Recognition of a PqqD family protein by a nanobody

The starting design was a nanobody (VHH) of 113 residues, which had no well-defined position on its target, a PqqD family protein from an unclassified Sphingomonas. All structures and outcomes described here were predicted computationally, and none was measured in an assay.

Target, possibly a single domain of the protein: MDIAPDAIIVRTSEALATEVDGEVVLIRIEDGVYFGLDQIGTEIWRRLAAPKQVSVLFEELREHFEGDSGRIEQETLAFLAELAENRLVLPA

Starting nanobody: DVQLQASGGGSVQAGGSLRLSCVASQNISTFRLLGWYRQVPGSQRERVALIGLRLISYAGSVEGRFTISRDNAKNSIYLQMNNLKPEDSAVYYCRALGSREYWGQGTQVTVSS

Structure prediction before any mutation:
Amino acid sequence: MDIAPDAIIVRTSEALATEVDGEVVLIRIEDGVYFGLDQIGTEIWRRLAAPKQVSVLFEELREHFEGDSGRIEQETLAFLAELAENRLVLPA
Amino acid sequence: DVQLQASGGGSVQAGGSLRLSCVASQNISTFRLLGWYRQVPGSQRERVALIGLRLISYAGSVEGRFTISRDNAKNSIYLQMNNLKPEDSAVYYCRALGSREYWGQGTQVTVSS
């Protein structure tokens, strides 16, 4: 249910990625399903290019986005869960 | 208990457009996954378009022609279907995933050549 702050997240090797107009588009290899990420989702995806500890990701996003740090963390966890449900990332 | 009501289906000629609507009985802003599936008799339901928190996904066969959208204020999701093909003929079902899975009753789309 919850992803721990010390968890490490990695991208799947089973999706192809490209960018269209500054937003990431993914194609999941197993079934050819297309995924479009919004601007915030794209920024998070870019920061997962190498394995990333969740707490480190939070620090990077706080420096990148202005806003309430608690809300940034909550929304990021929800998105990481969304990615994992779609088999686009793997939590350690 | 969440109920979903799908509407907007009908008959159109190939190349035409339709807009499907699905209205939920509860606030949809809490659902992590919402979307549309379709089913041809004798086949399993297939994913058409899904909208999550920051992801939107489309089956490859509809990419570029269909657009899913969400209006949380109206507790609704929509599927704009452009450049329709006979292969798109099916019963379209909306789905919401929260603590449980919820399905609408479906709406028939028929595309004639």
């Amino acid at each position: 249910m919850d992803i721990a702050p010390d968890a490490i997240i990695v991208r799947t090797s089973e999706a192809l990625a490209t960018e269209v107009d500054g937003e990431v588009v993914l194609i999941r290899i197993e079934d050819g399903v297309y995924f479009g990420l919004d601007q915030i989702g794209t920024e998070i995806w870019r920061r997962l290019a190498a394995p990333k500890q969740v707490s480190v990701l939070f620090e990077e996003l706080r420096e990148h986005f202005e806003g309430d740090s608690g809300r940034i963390e909550q929304e990021t966890l929800a998105f990481l869960a969304e990615l994992a449900e779609n088999r686009l990332v793997l939590p350690a | 208990d969440v109920q979903l009501q799908a509407s907007g289906g009908g008959s159109v000629q190939a190349g035409g457009s339709l807009r499907l609507s699905c209205v939920a009985s509860q606030n949809i802003s809490t659902f992590r996954l919402l979307g549309w599936y379709r089913q041809v008799p004798g086949s399993q339901r297939e994913r058409v378009a899904l909208i999550g928190l920051r992801l939107i996904s489309y089956a490859g066969s509809v990419e570029g022609r269909f657009t899913i959208s969400r209006d949380n204020a109206k507790n609704s999701i929509y599927l704009q279907m452009n450049n329709l093909k006979p292969e798109d003929s099916a019963v379209y079902y909306c789905r919401a995933l929260g603590s449980r899975e919820y399905w609408g009753q479906g709406t028939q789309v028929t595309v004639s050549s």

Residues are numbered sequentially along each chain, without an antibody numbering scheme. Every substitution was made in the nanobody, and each variant was built on and compared with the incumbent, the best design up to that point.

G52D/Y58D placed acidic side chains in CDR2, where neither old residue had an assignable contact. In this variant, predicted recognition of the target was poorer. The nanobody still lacked a reliable pose, so no contact could explain the decline.

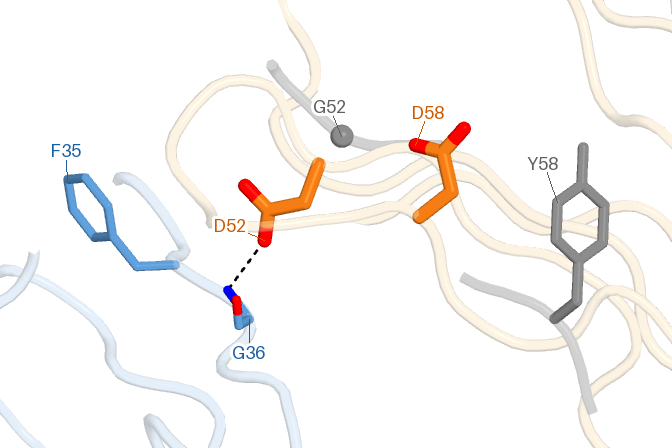
G52D/Y58D near target F35 and G36, with the old binder laid onto the new pose, old side chains in gray, new ones in orange and target residues in blue. Here and below, any dashes link polar atoms that lie close in one sampled model; a bond that most other predictions lack is treated as absent in the text.

L55R/S57G replaced another pair of CDR2 residues without established partners. The substitutions seemed to diminish predicted affinity. Again no dependable pose emerged, and the starting design remained the incumbent.

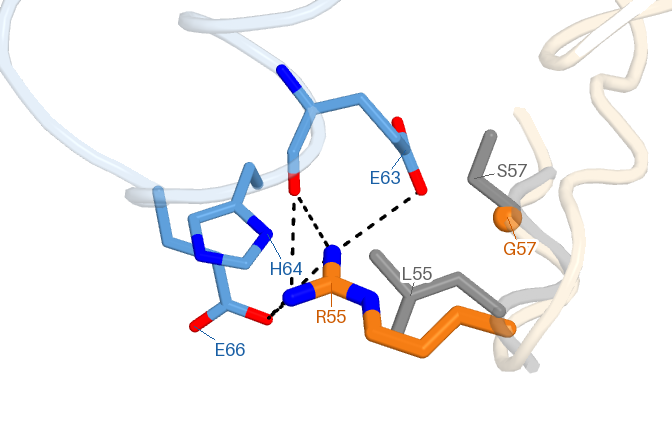
L55R/S57G near target E63, H64 and E66, with the old binder laid onto the new pose.

L53M/S57I exchanged a leucine for methionine and a small polar residue for a branched hydrophobic one, both at positions with no known contacts. The predicted affinity far exceeded that of the incumbent, and both substitutions were carried forward. A defined pose appeared, with M53 against the target's helical A78 and E82, its backbone hydrogen-bonded to E82, and I57 against the target's strand residue F35. CDR2 thus spanned helix and strand. Nonpolar contact plausibly helped to seat it, although this variant could not divide the credit.

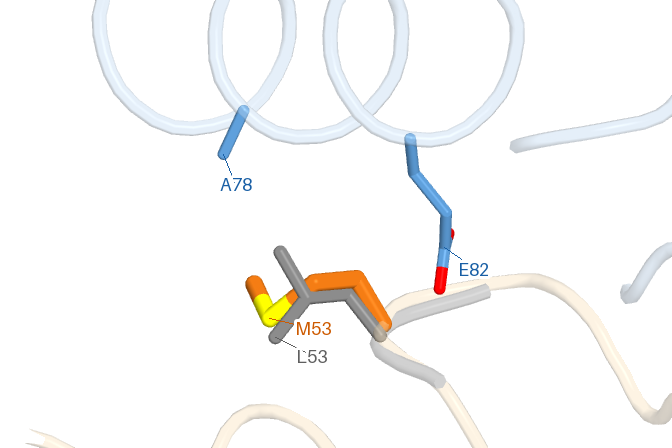
L53M beside target A78 and E82.

S29L/R54G altered a CDR1 serine with no persistent contact and an extensively engaged CDR2 arginine. R54 lay against target D38, I40, G41 and F79, formed salt bridges with D38 and E75, and hydrogen-bonded through its backbone to E82 and to the backbone of D38. The variant's modelled grip on the target was much looser than before. The pose became uncertain, probably because glycine supplied neither the charge nor the long side chain, though S29L was not tested separately.

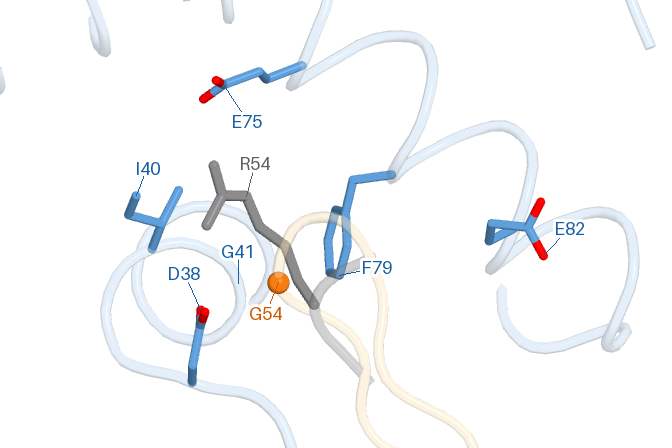
R54G with target D38, I40, G41, E75, F79 and E82.

I57V shortened the side chain resting on target F35 by one carbon. Predicted recognition of the target was much poorer. No reliable pose remained, suggesting that at this stage the arrangement depended on the full reach of isoleucine toward the aromatic ring.

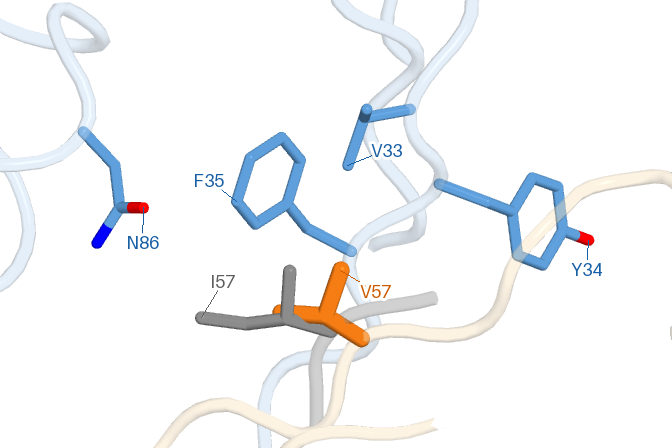
I57V with target V33, Y34, F35 and N86.

I57D put a carboxylate in place of the same contact with target F35. It seemed to diminish predicted affinity sharply. The pose was again unresolved. A short, charged side chain is costly to strip of water and was probably a poor partner for phenylalanine.

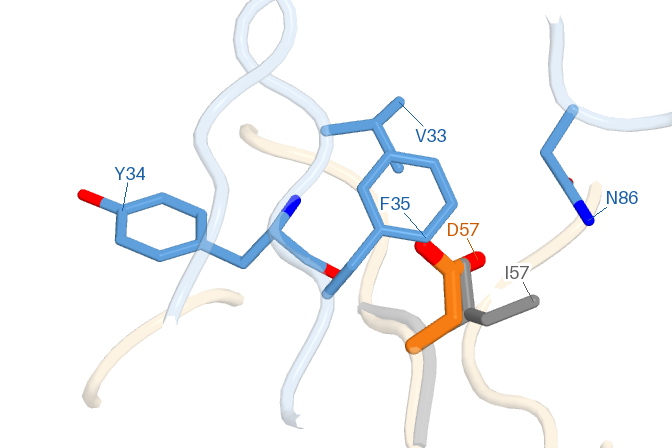
I57D laid onto the earlier design's pose, near target V33, Y34, F35 and N86.

L55K/Y58F changed a leucine nestled among target F35, L37, F79, E82 and L83, and a tyrosine whose backbone paired with that of target Y34. The computed affinity trailed that of the incumbent by a wide margin. The nanobody had no settled position. Lysine in a largely hydrophobic pocket was the likelier cause, but loss of the tyrosine hydroxyl could not be excluded.

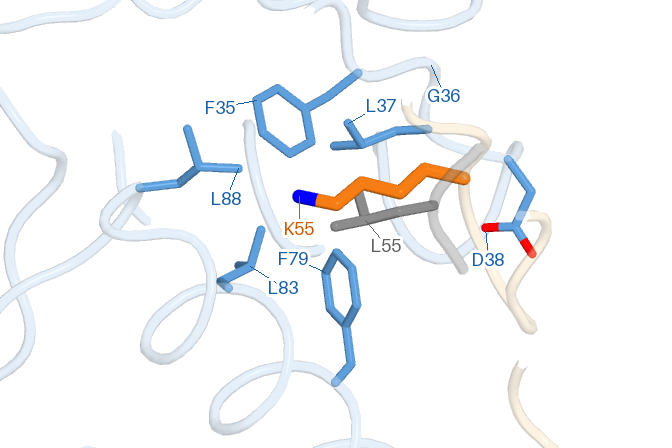
L55K laid onto the earlier design's pose, among target F35, L37, F79, L83 and L88.

G52R/I56F enlarged a glycine that only grazed target E82 and an isoleucine joined to target G36 by a hydrogen bond between backbones. The predicted grip was much looser than before. R52 gained a salt bridge with E82, and F56 kept the backbone bond while leaning on G36. However, the M53 backbone lost its bond to E82, and framework R47 lost a hydrogen bond to target N86, along with its proximity to the like-charged target R28. The added bulk may have shifted the loop at a cost the salt bridge could not repay.

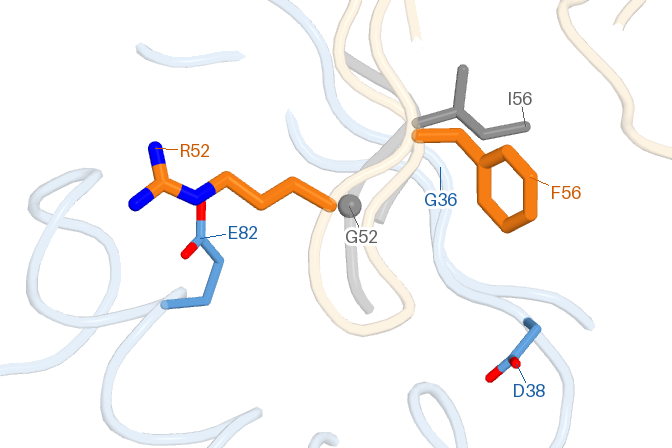
G52R/I56F with target G36, D38 and E82.

R54Q/Y58A neutralized the arginine that bridged target D38 and E75 and truncated the tyrosine paired with target Y34. Modelled recognition was far poorer. No trustworthy pose was found. Glutamine can donate hydrogen bonds but cannot form salt bridges, which may explain part of the loss alongside removal of the ring at 58.

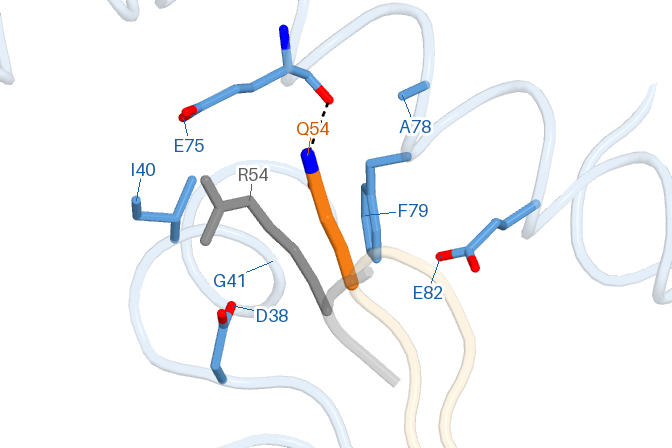
R54Q with target D38, I40, G41, E75, F79 and E82.

R32Y/I57R replaced a CDR1 arginine with no lasting contact and the isoleucine on target F35. The pair seemed to diminish predicted affinity greatly. The pose dissolved, as it had with valine and aspartate at 57, consistent with a preference for isoleucine there, although R32Y may have contributed.

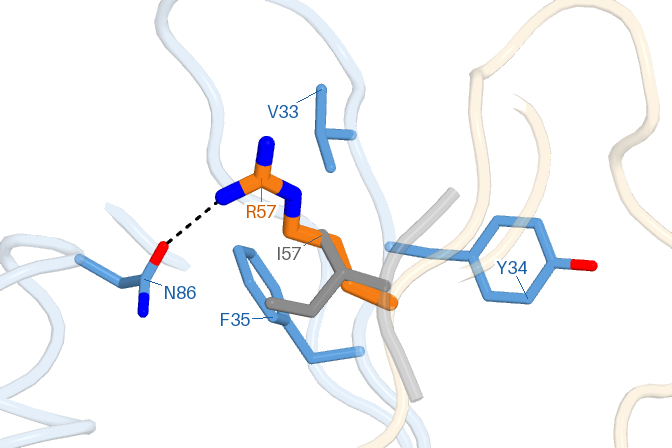
I57R with target V33, Y34, F35 and N86.

L33P/M53L introduced proline at a CDR1 position without steady target contact and restored leucine where methionine had touched target A78 and E82. The predicted affinity far exceeded that of the incumbent, and both substitutions were retained. L53 kept the methionine's contacts, and P33 made no steady ones. In the framework, the G64 backbone gained a hydrogen bond to target Y34, while R47 lost its bond to target N86. These small changes hardly explained the gain. Proline, which restricts the backbone, may have helped to organize the nanobody's loops.

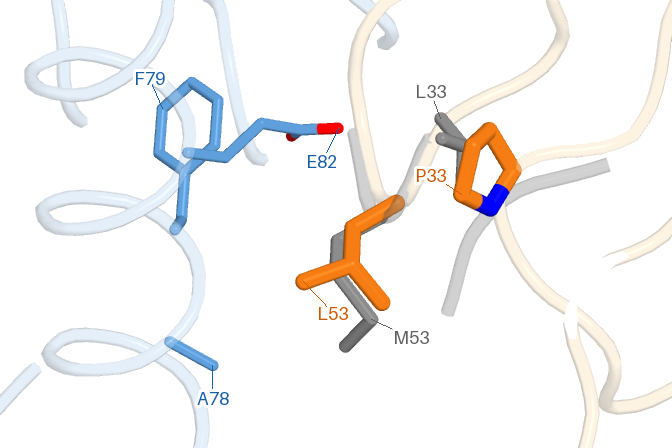
L33P/M53L, with target A78, F79 and E82.

R54S changed only the arginine that lay along target I40, G41 and F79 and paired with D38 and E75. The computed grip was much looser than before. The defined pose disappeared. This isolated the importance of R54, whose length and positive charge apparently suited a site with nonpolar walls and acidic partners.

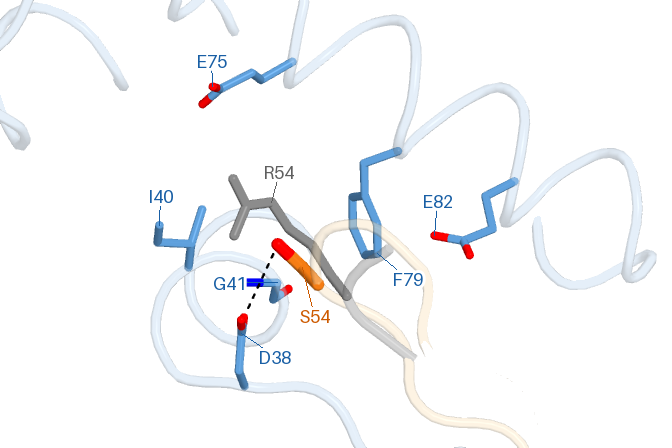
R54S with target D38, I40, G41, E75, F79 and E82.

Y58W enlarged the aromatic residue that by then both rested on target Y34 and paired with its backbone. Predicted recognition was better, and the variant became the incumbent. W58 preserved the backbone bond and spread across target Y34, F35 and G36. Framework G60 gained a backbone bond with target G32, and framework E63 settled against Y34, while the bond from G64 was lost. The broader indole ring probably covered the strand more fully, helped by the absence of a side chain on G36.

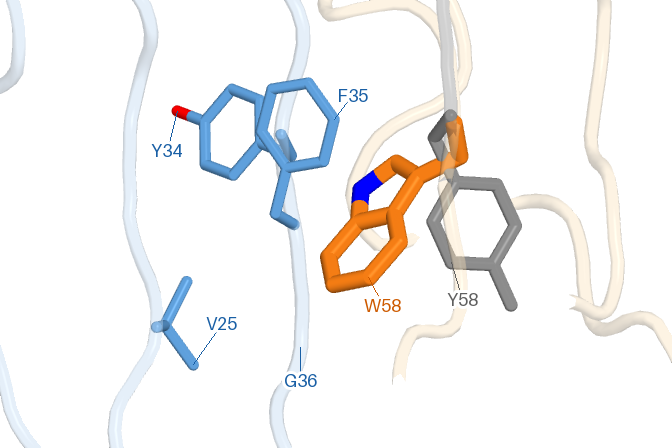
Y58W with target V25, Y34, F35 and G36.

L53D/L55I altered the leucine now lying on target A78 and F79 and the leucine in the pocket of target F35, L37, F79, E82 and L83. The substitutions seemed to diminish predicted affinity. D53 only brushed target D38 and E82, I55 retained just F35 and L37, and the R54 backbone lost its bond to E82. The loop appeared to have eased away from the helix, perhaps through repulsion between acidic groups, the altered branching at 55, or both.

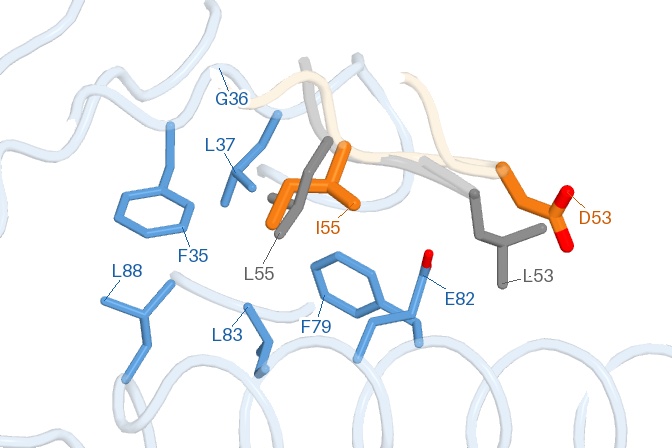
L53D/L55I with target F35, L37, F79, E82 and L83.

L55V put a smaller hydrophobic residue in place of the leucine in that pocket. The computed affinity roughly equalled that of the incumbent, which stayed in place. V55 no longer reached target L83 but still touched F35, L37, F79 and E82. The pocket apparently tolerated a shorter side chain that preserved most of its nonpolar contact.

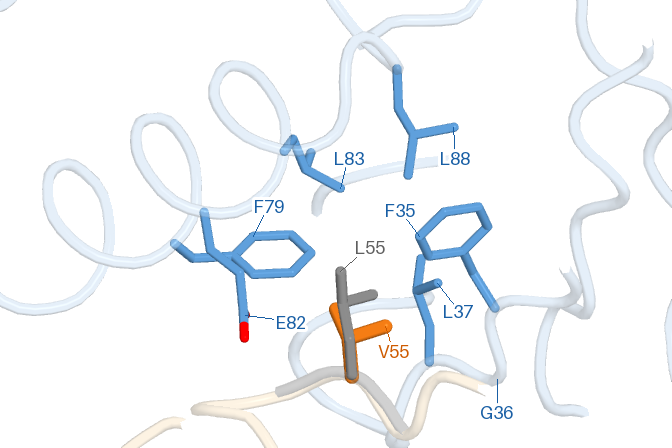
L55V among target F35, L37, F79, E82 and L83.

L53S/W58Y reduced the side chains covering target A78 and F79 on the helix and Y34 through G36 on the strand. The modelled grip was far looser than before. S53 added a side-chain hydrogen bond to target E82 but gave up the leucine's packing. Y58 touched only Y34, and the bond between G60 and target G32 vanished. The new polar contact seemingly could not offset the lost coverage.

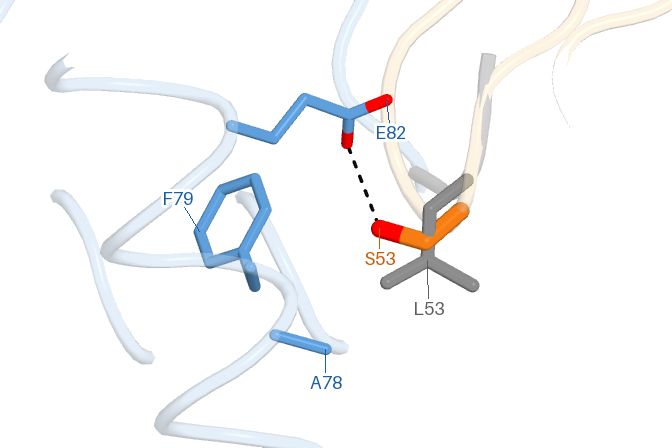
L53S with target A78, F79 and E82.

R54T/I57T placed threonine at the arginine engaging target D38 and E75 and at the isoleucine on target F35. Predicted recognition was much poorer. T57 still met F35, but T54 made only hydrogen bonds to target E82. L53 left the helix residues A78 and F79, and G60 lost its bond to target G32. Nanobody R32, L55 and W58 gained, respectively, a salt bridge to target E85, a backbone hydrogen bond to E82 and contact with V25. These were probably poor compensation for the arginine's interactions.

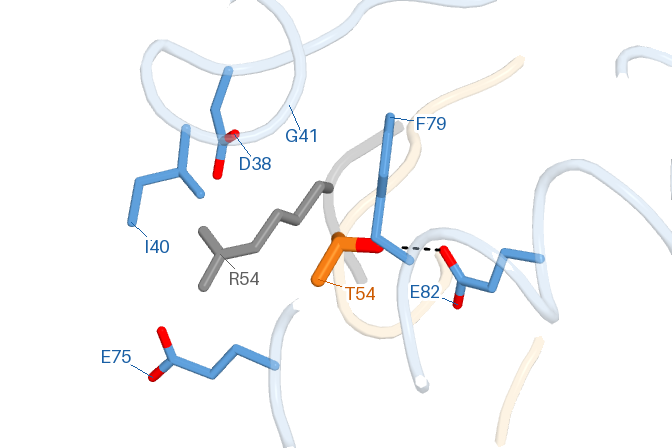
R54T with target D38, I40, G41, E75, F79 and E82.

I56V trimmed a residue whose only contact was a backbone hydrogen bond with target G36. It seemed to leave predicted affinity essentially intact, and the incumbent was kept. V56 made the same bond, suggesting that this position served mainly through its main chain.

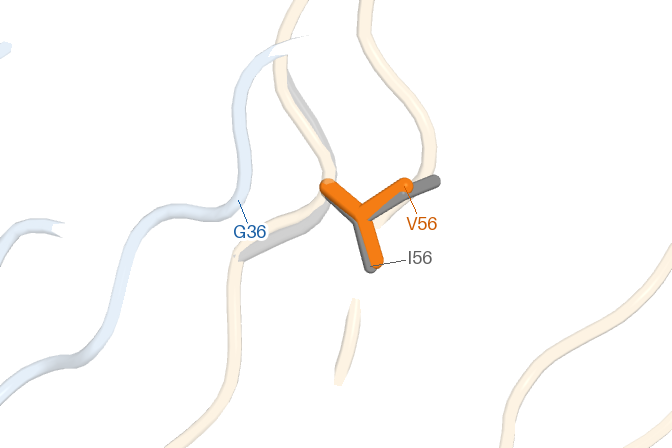
I56V beside target G36.

I57S/W58Y restored the starting residues at the positions touching target F35 and the stretch from Y34 to G36. The predicted affinity fell far short of the incumbent's. S57 still touched F35, Y58 kept only its backbone bond with Y34, and R47 regained its hydrogen bond to target N86. Reduced coverage of the strand was the likely cost. Notably, this variant differed from the start only by L33P yet had a defined pose, supporting an indirect role for the proline.

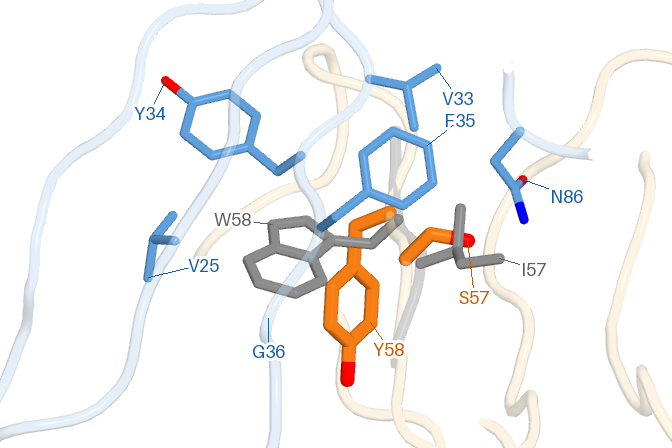
I57S/W58Y with target V25, V33, Y34, F35, G36 and N86.

The best design overall was therefore the Y58W variant, carrying L33P/S57I/Y58W relative to the start. It was predicted to bind far better than the starting design, with a confidently modelled interface, although R47 remained near the like-charged target R28.

Final nanobody: DVQLQASGGGSVQAGGSLRLSCVASQNISTFRPLGWYRQVPGSQRERVALIGLRLIIWAGSVEGRFTISRDNAKNSIYLQMNNLKPEDSAVYYCRALGSREYWGQGTQVTVSS

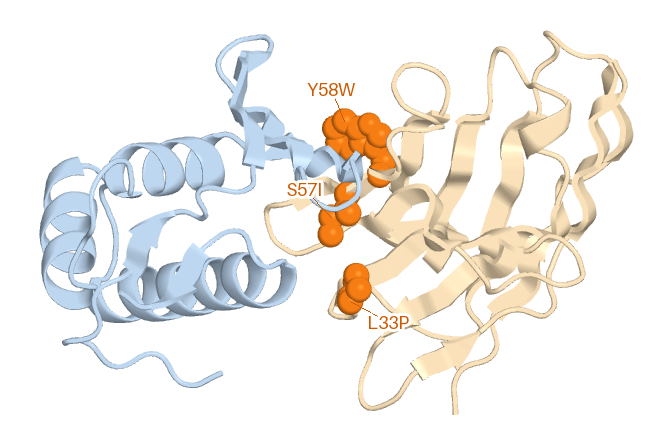
The final complex, with the target in pale blue, the nanobody in pale orange and the side chains that differ from the start as orange spheres.

For this target, the predictions favored a CDR2 that paired its backbone with target Y34, G36 and D38 while presenting side chains to the neighbouring helices. They favored arginine at nanobody position 54, reaching target D38 and E75; leucine at 53, on A78 and F79; and leucine or valine at 55, in the pocket lined by F35, L37 and F79. Along the strand, they favored isoleucine at 57, against F35, and tryptophan at 58, across Y34 to G36, with either isoleucine or valine at 56. Proline at 33 appeared to help from outside the interface. They disfavored replacing R54 and shortening or charging position 57. On the less certain evidence of paired substitutions, they also disfavored polar residues at 53, charge at 55, and added bulk at 52 and 56, even when a new hydrogen bond or salt bridge formed.